Design review of a nanobody against a cystatin domain-containing protein

The target is a cystatin domain-containing protein: MAGGWNLKEISSKLPEDVEKGFKEVTQHLVGASYEPVLYAGSQVVAGFNYMIICKQILSDKDATEHLVKLVINVFNEKWSIVDIDEIV

The starting nanobody, numbered sequentially along its chain, is: QVQLVESGGGVVQAGGSLRLSCAASGSTDSINRMAWYRQAPGNVRRLVAAILTDNGAINYEDSVRGRFTISRDNAENTVSLQMNSLKPEDTAIYYCNVLIIERPPRGISKSWGQGTQVTVSS

Predicted starting complex, target first:
Amino acid sequence: MAGGWNLKEISSKLPEDVEKGFKEVTQHLVGASYEPVLYAGSQVVAGFNYMIICKQILSDKDATEHLVKLVINVFNEKWSIVDIDEIV
Amino acid sequence: QVQLVESGGGVVQAGGSLRLSCAASGSTDSINRMAWYRQAPGNVRRLVAAILTDNGAINYEDSVRGRFTISRDNAENTVSLQMNSLKPEDTAIYYCNVLIIERPPRGISKSWGQGTQVTVSS
Repeated sequence: MAGGWNLKEISSKLPEDVEKGFKEVTQHLVGASYEPVLYAGSQVVAGFNYMIICKQILSDKDATEHLVKLVINVFNEKWSIVDIDEIV
Repeated sequence: QVQLVESGGGVVQAGGSLRLSCAASGSTDSINRMAWYRQAPGNVRRLVAAILTDNGAINYEDSVRGRFTISRDNAENTVSLQMNSLKPEDTAIYYCNVLIIERPPRGISKSWGQGTQVTVSS
């Protein structure tokens, strides 16, 4: 069943493959860096979606921090960002 | 900045079909995801279908899988939603949405269309 989130493996550490994908999609973003805080779960789609709660640290003078929800996807061995939403 | 214009909405009987279209214009090079959302009366706006521009992944809400098809015209920055076997439950305002990544100075942003009404009568 595609659409449901599997939340059974919530963890402070990303699964190994998810960590690689996270770095791949975030390390080249401009204006901010992203530090994973919580692996929230996975969702079966075309490939897989993964939900990661992150600290976003802006590249401004104050190094402003936000907590964000990042969803990333892997499909055909390629990682991409599905969505990012500010929590605080 | 990206502007979105939806078209193709209307009134159709259950079992019928409609094709929605959304044309993106402006600074379209940074679009990472094109998506359709819908909002039924009294409900929150919910994702219907999305297509990622870099890896080609397509996602559908469970209730539309097998009935709706999202597609993108690579040359025109146009996303379409072919809606078949329509049900009264599909009645909603349908919104086009794009996710924009790496667009200085703001980094990540979203843009929304004005919406197009789809009404499915029984």

All structures and effects of sequence changes described here come from computational prediction, not from measurement.

The first mutant carries T53I, at a CDR2 position with no stable contact to the target. With this change, binding is likely to be better than for the starting design. Ile53 makes no stable contact either, so the interface does not explain the gain. This mutant becomes the reference, the design on which further changes are made and judged.

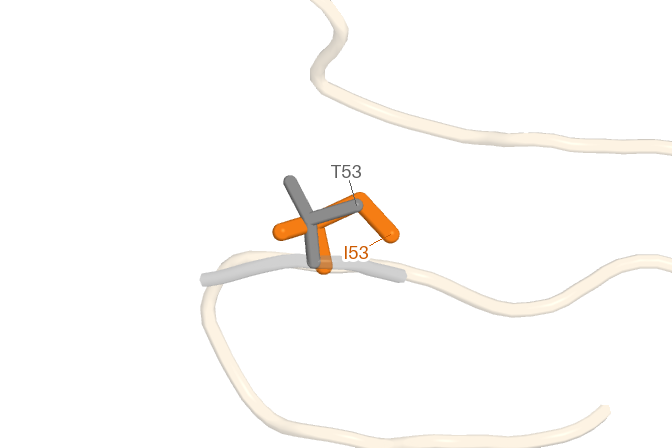
T53I, with no target residue near enough to draw; close-ups show old side chains in gray, new ones in orange and target residues in blue. These views use one predicted model apiece and draw its polar contacts as dashes; the text follows the consensus of the predictions, so the two can differ.

P104R replaces a CDR3 proline that does not consistently touch the target. Predicted affinity is about level with the reference. Arg104 finds no lasting partner, which may be why it matters little, and the change is not kept.

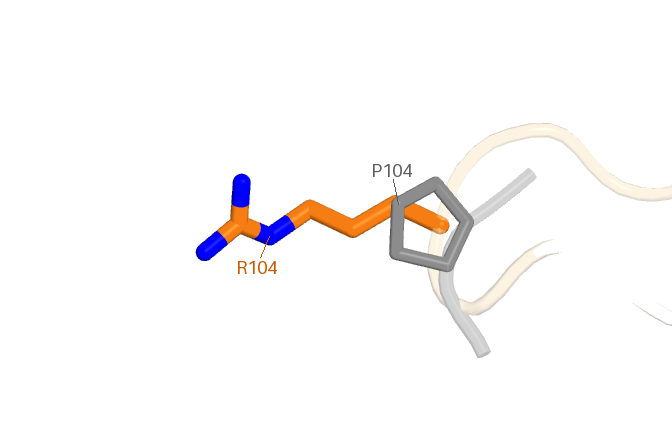
P104R, with no target residue within drawing distance.

I58W, L99R and K110Y come together. Ile58 grazes the target's Ala46, Leu99 rests on its Ile81, and Lys110 forms salt bridges with its Asp83 and Asp85 and a hydrogen bond to its Ile84 backbone. Once these changes are in, affinity is expected to be much lower. No reliable binding pose emerges. Lost salt bridges or a charge beside a hydrophobic residue could be responsible, and the reference stands.

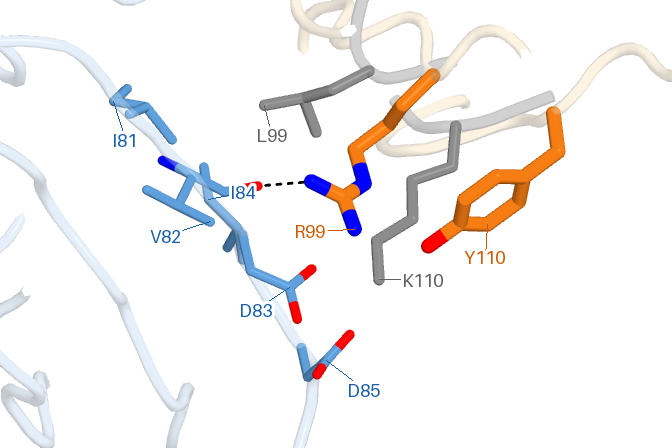
L99R and K110Y beside target residues Ile81 to Asp85.

P104R returns with R106P and I108P. Pro104 has no regular partner, Arg106 brushes the target's Val30, and Ile108 lies against its Leu29 and Ile84. The resulting complex is likely tighter than with the reference. Arg104 and Pro106 both skim Val30, Pro108 keeps the isoleucine's partners, and the binder's Ile101 gains packing against Leu29. The prolines may hold CDR3 in a shape suited to this hydrophobic patch, though neither is tested alone. All three changes enter the reference.

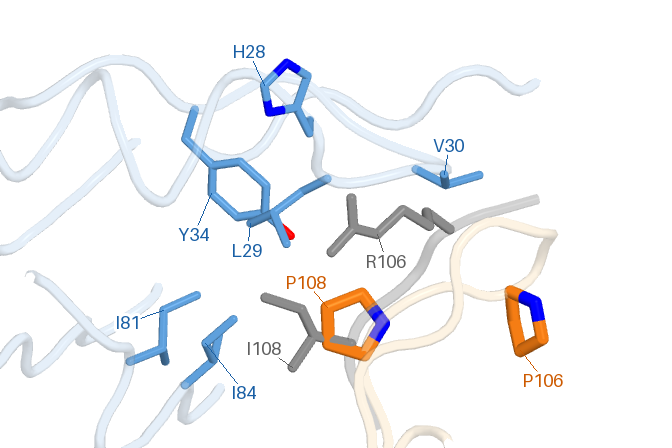
I108P and R106P, with target residues including Leu29, Val30 and Ile84.

The next mutant combines R33G, I58V and P105N. In CDR1, Arg33 hydrogen-bonds to the target's Val82 backbone and pairs with its Asp83, while Ile58 and Pro105 lightly touch its Ala46 and Val30, respectively. If these changes are made, binding is likely to be far poorer. The binder cannot be placed with confidence, plausibly because glycine supplies neither of the arginine's polar links. None of the changes is kept.

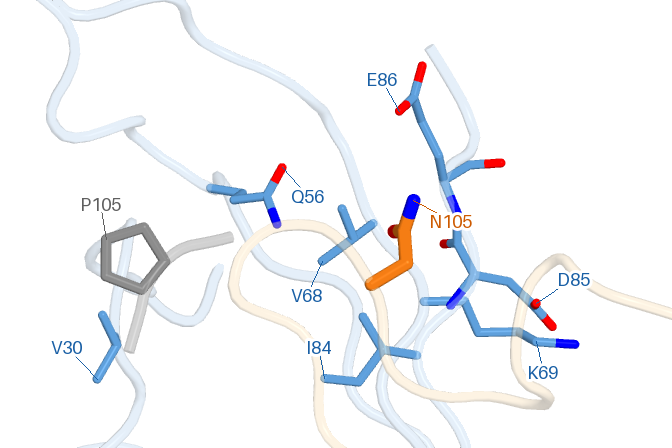
P105N laid onto the reference pose, with target residues including Val30, Gln56 and Ile84.

L52T, N59T and K110T put threonine at each site. Leu52 sits against the target's Asn73 and Val82, Asn59 meets its Val45, and Lys110 bridges its Asp83 and Asp85. The prediction is a large loss of affinity, with no dependable pose. Threonine may be too short for these contacts and has no charge to offer the aspartates. The reference is unchanged.

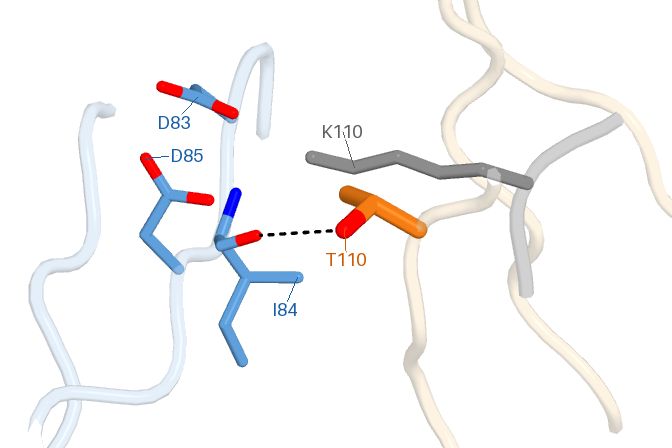
K110T beside the target's Asp83, Ile84 and Asp85.

G107T alters a CDR3 glycine that just reaches the target's Val30. With threonine here, affinity is expected to be much lower. Thr107 holds no steady contact, and the binder's Ile101 loses its packing against the target's Leu29. A branched side chain probably disturbs the loop's fit, so glycine stays.

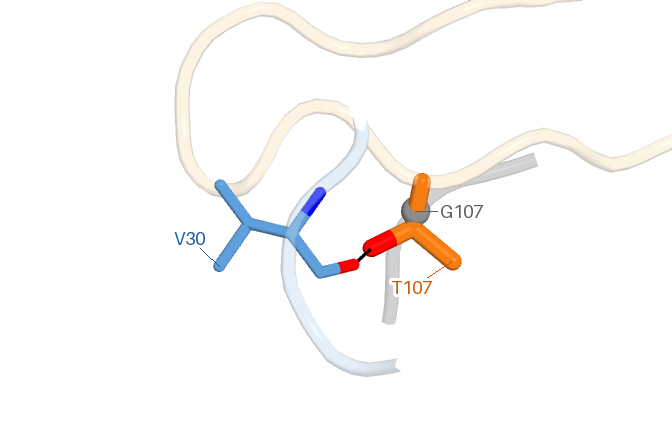
G107T beside the target's Val30.

I58V, I101G and R104L follow. Ile101 lies against the target's Leu29 and Ile81, whereas Ile58 only grazes its Ala46 and Arg104 its Val30. This complex is likely much looser than with the reference. Its pose is uncertain, and although removing Ile101's hydrophobic side chain is a plausible cause, the other changes may contribute. The mutant is set aside.

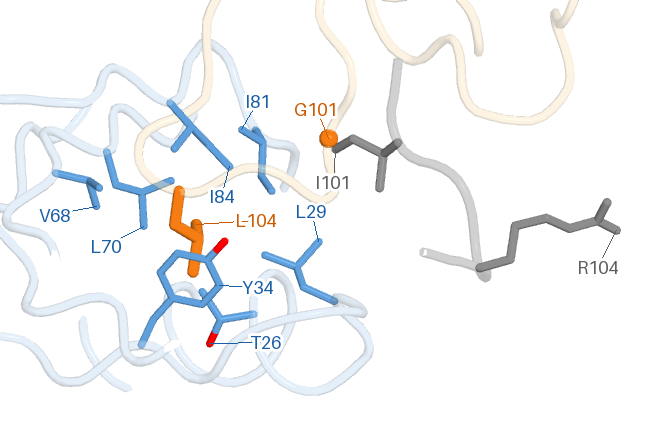
R104L and I101G laid onto the reference pose, with target residues including Leu29, Ile81 and Ile84.

D54G, G107A and S109Y span CDR2 and CDR3. Asp54 makes a backbone hydrogen bond with the target's Lys78, Gly107 brushes its Val30, and Ser109 has no stable partner. With these changes, binding is likely to be better. Gly54 lightly touches the target's Ser80, Ala107 settles against its Gly31, and Tyr109 makes no lasting contact. The binder's Leu52 and Asn55 also gain packing against Ser80, while Ile101 loses the target's Ile81. Glycine may let CDR2 sit closer, and a methyl group may suit the surface at Gly31, but the credit cannot be divided. All three changes join the reference.

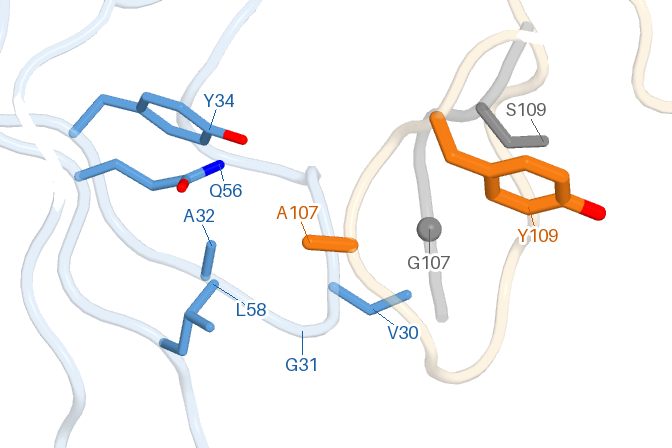
G107A and S109Y, with target residues including Val30, Gly31 and Tyr34.

N55D, N59G and P105E are tried next. Asn55 hydrogen-bonds to the target's Asn73 and Lys78 backbone and lies against its Lys78 and Ser80. Asn59 meets the target's Val45 and bonds to its Asn49, and Pro105 skims its Val30. Predicted affinity falls sharply, and no convincing pose is found. Aspartate's side chain cannot donate hydrogen bonds as asparagine's does, which may be part of the cause. The reference stands.

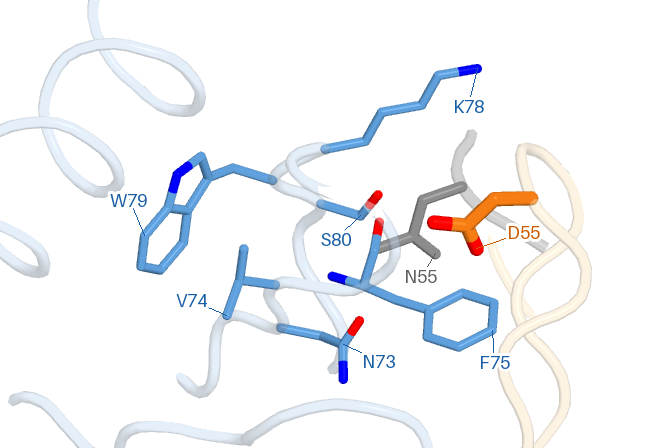
N55D, with target residues including Asn73, Lys78 and Ser80.

N55L, R103I and P106L replace the same hydrogen-bonding asparagine, an arginine grazing the target's Val30, and a proline grazing its Val30 and Gly31. Once they are in the sequence, affinity is expected to be far lower. The binder's placement is unreliable. Leucine lacks the amide at 55 and may loosen the loop at 106, and nothing is carried forward.

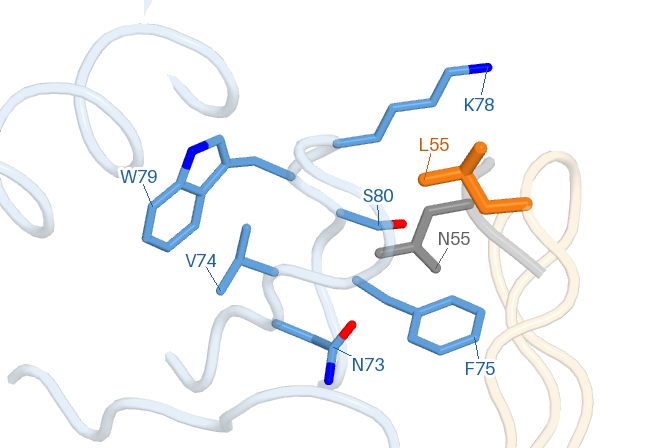
N55L laid onto the reference pose, with target residues including Asn73, Phe75 and Lys78.

Another mutant carries A57P, E102L and P108L. Ala57 rests on the target's Phe75, Glu102 brushes its Val30, and Pro108 covers its Leu29 and Ile84. The complex is likely much looser than with the reference. With no trustworthy pose, altered loop shapes from adding one proline and removing another are only a possible explanation. The changes are dropped.

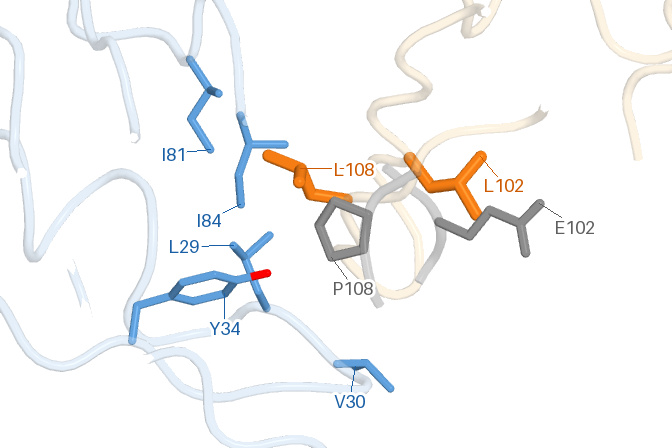
P108L and E102L, with target residues including Leu29, Val30 and Ile84.

N32R, A57Y and N59Y introduce larger side chains. Asn32 lightly touches the target's Ser80 and Ile81, Ala57 meets its Phe75, and Asn59 its Val45 and Asn49. If these changes are made, binding is likely to be far poorer. The binder adopts a different pose, with Tyr57 hydrogen-bonding to the target's Tyr34 and Val30 backbone, Tyr59 against its Leu29, Ile81 and Ile84, and Arg32 grazing its Glu86. The original site may lack room for this bulk, and the reference is retained.

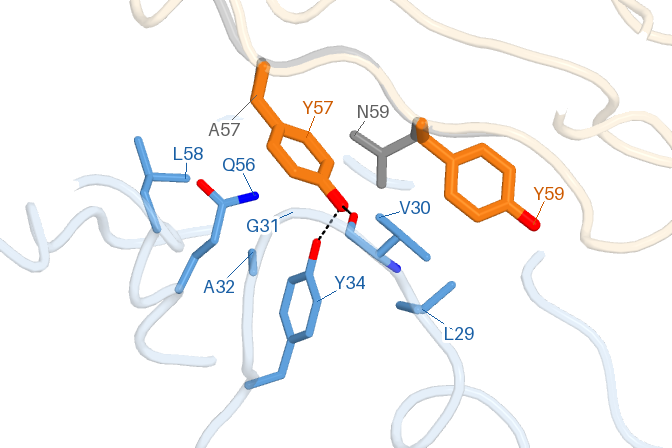
A57Y and N59Y, with the reference binder laid onto the new pose, near target residues including Leu29, Val30 and Tyr34.

N32K, R33I and A107G affect Asn32's slight contact with the target's Ser80 and Ile81, Arg33's bonds to its Val82 and Asp83, and Ala107's packing against its Gly31. A large affinity loss is predicted. The binder moves elsewhere, with Lys32 on the target's Ile10, Ile33 skimming its Val37, Ile53 and Leu67, and Gly107 just reaching its Met51. Losing the arginine anchor may permit the shift. These changes are not kept.

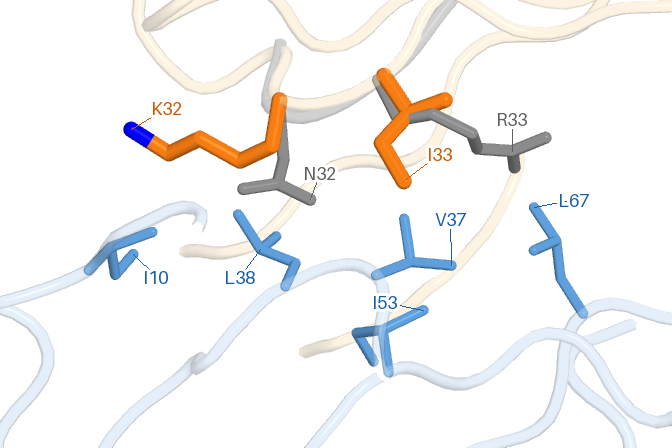
R33I and N32K, with the reference binder laid onto the new pose, near target residues including Ile10, Val37 and Leu67.

N55F alone replaces the amide that bonds to the target's Asn73 and Lys78. With it in place, affinity is expected to be much lower. Phe55 lies against the target's Phe75 but makes neither hydrogen bond. The binder's Leu52 also loses the target's Asn73 and Ser80, and Asn59 loses its contact with Val45. Aromatic packing seems a poor substitute for the polar links that seat CDR2, so Asn55 stays.

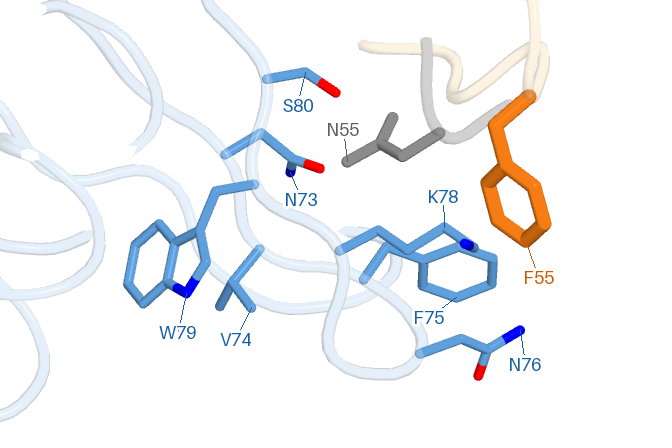
N55F, with target residues including Asn73, Phe75 and Lys78.

R33K, N55S and G56S are combined. Arg33 bonds to the target's Val82 and Asp83, Asn55 to its Asn73 and Lys78, and Gly56 brushes its Phe75. This complex is likely looser than with the reference. Lys33 preserves both of the arginine's bonds and Ser56 still brushes Phe75, but Ser55 rests on Phe75 and Lys78 without hydrogen bonds. Among other shifts, the binder's Asn59 loses its bond to the target's Asn49. Serine may be too short at 55, and the reference stands.

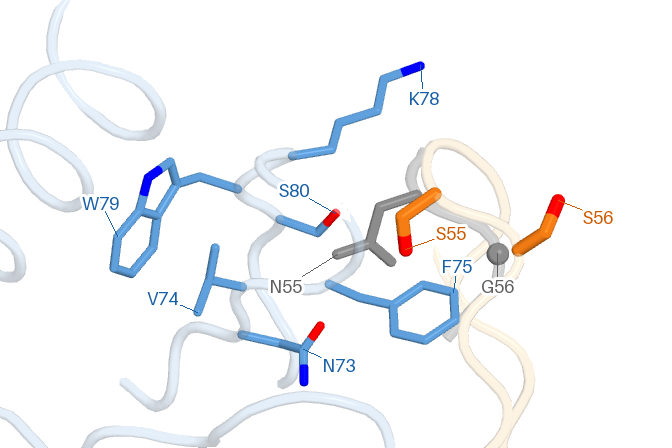
N55S and G56S, with target residues including Asn73, Phe75 and Ser80.

N32D adds a negative charge where asparagine only grazes the target's Ser80 and Ile81. If it is made, binding is likely to be far poorer. Asp32 has no stable partner, while the binder's Pro105 gains packing against the target's Gly31. These contacts do not explain so large a loss, and the change is dropped.

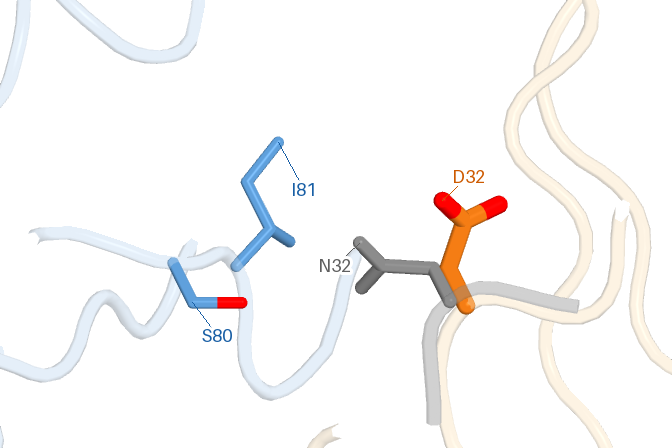
N32D beside the target's Ser80 and Ile81.

G56Y, I101L and A107T change a glycine skimming the target's Phe75, an isoleucine against its Leu29 and an alanine against its Gly31. Predicted affinity drops steeply. Tyr56 and Leu101 keep their predecessors' contacts, but Thr107 leaves Gly31 and only brushes the target's Val30, Tyr34 and Gln56. Given the result for G107T alone, threonine is the likeliest cause. The reference is unchanged.

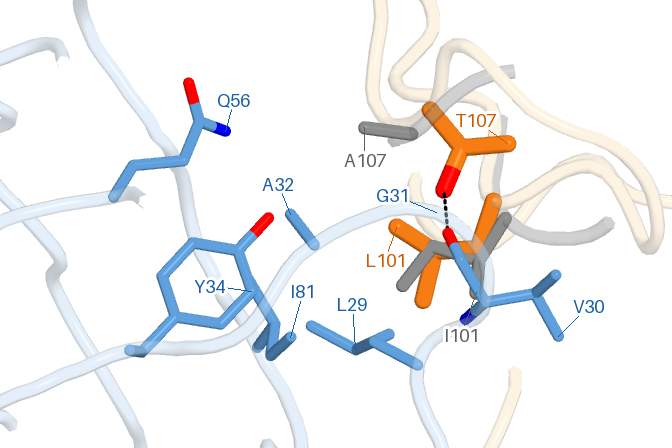
A107T and I101L, with target residues including Leu29, Gly31 and Tyr34.

G56K, I58M and L99I come together. Gly56 and Ile58 lightly touch the target's Phe75 and Ala46, respectively, and Leu99 rests on its Ile81. Once these changes are in, affinity is expected to be lower. Lys56 and Met58 keep the light contacts, Ile99 lies against the target's Asp83 instead, and the binder's Arg33 gains packing against the target's Val82. Trading a hydrophobic partner for a charged one at 99 may contribute, and the mutant is not adopted.

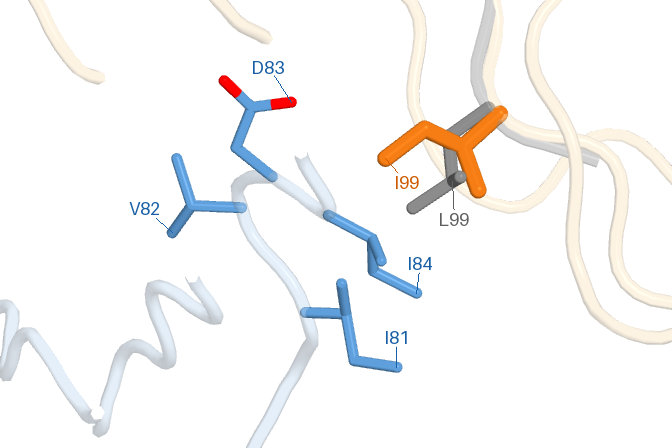
L99I beside target residues Ile81 to Ile84.

The best design overall carries T53I, D54G, P104R, R106P, G107A, I108P and S109Y. It is predicted to bind far better than the starting nanobody, with a confidently modelled interface.

Its sequence is: QVQLVESGGGVVQAGGSLRLSCAASGSTDSINRMAWYRQAPGNVRRLVAAILIGNGAINYEDSVRGRFTISRDNAENTVSLQMNSLKPEDTAIYYCNVLIIERRPPAPYKSWGQGTQVTVSS

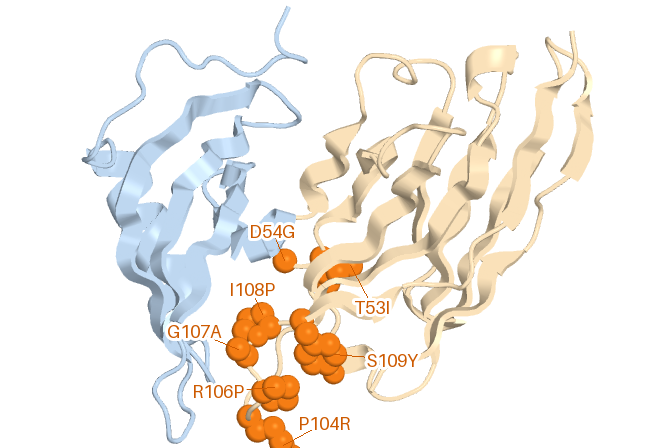
The final complex, with the target in pale blue, the binder in pale orange and side chains that differ from the start as orange spheres.

The predictions favor a binder that meets the target's acidic strand with positive charge: Arg33 against Asp83, and Lys110 against Asp83 and Asp85, each also bonding to the target's backbone. In CDR2 they favor an amide at 55 for the target's Asn73 and Lys78, supported by Leu52 on its Asn73, Ser80 and Val82, a small Ala57 on its Phe75, and Asn59 at its Val45 and Asn49. In CDR3 they favor hydrophobic Leu99, Ile101 and Pro108 over the target's patch of Leu29, Ile81 and Ile84, with a small Ala107 against its Gly31.

The clearest things to avoid, each tested alone, are threonine at binder position 107, phenylalanine at 55 and aspartate at 32. Evidence from combined changes is less direct, but the predictions also favor keeping the positive charges at 33 and 110, leaving Asn55 in place and avoiding bulky rings at 57 and 59.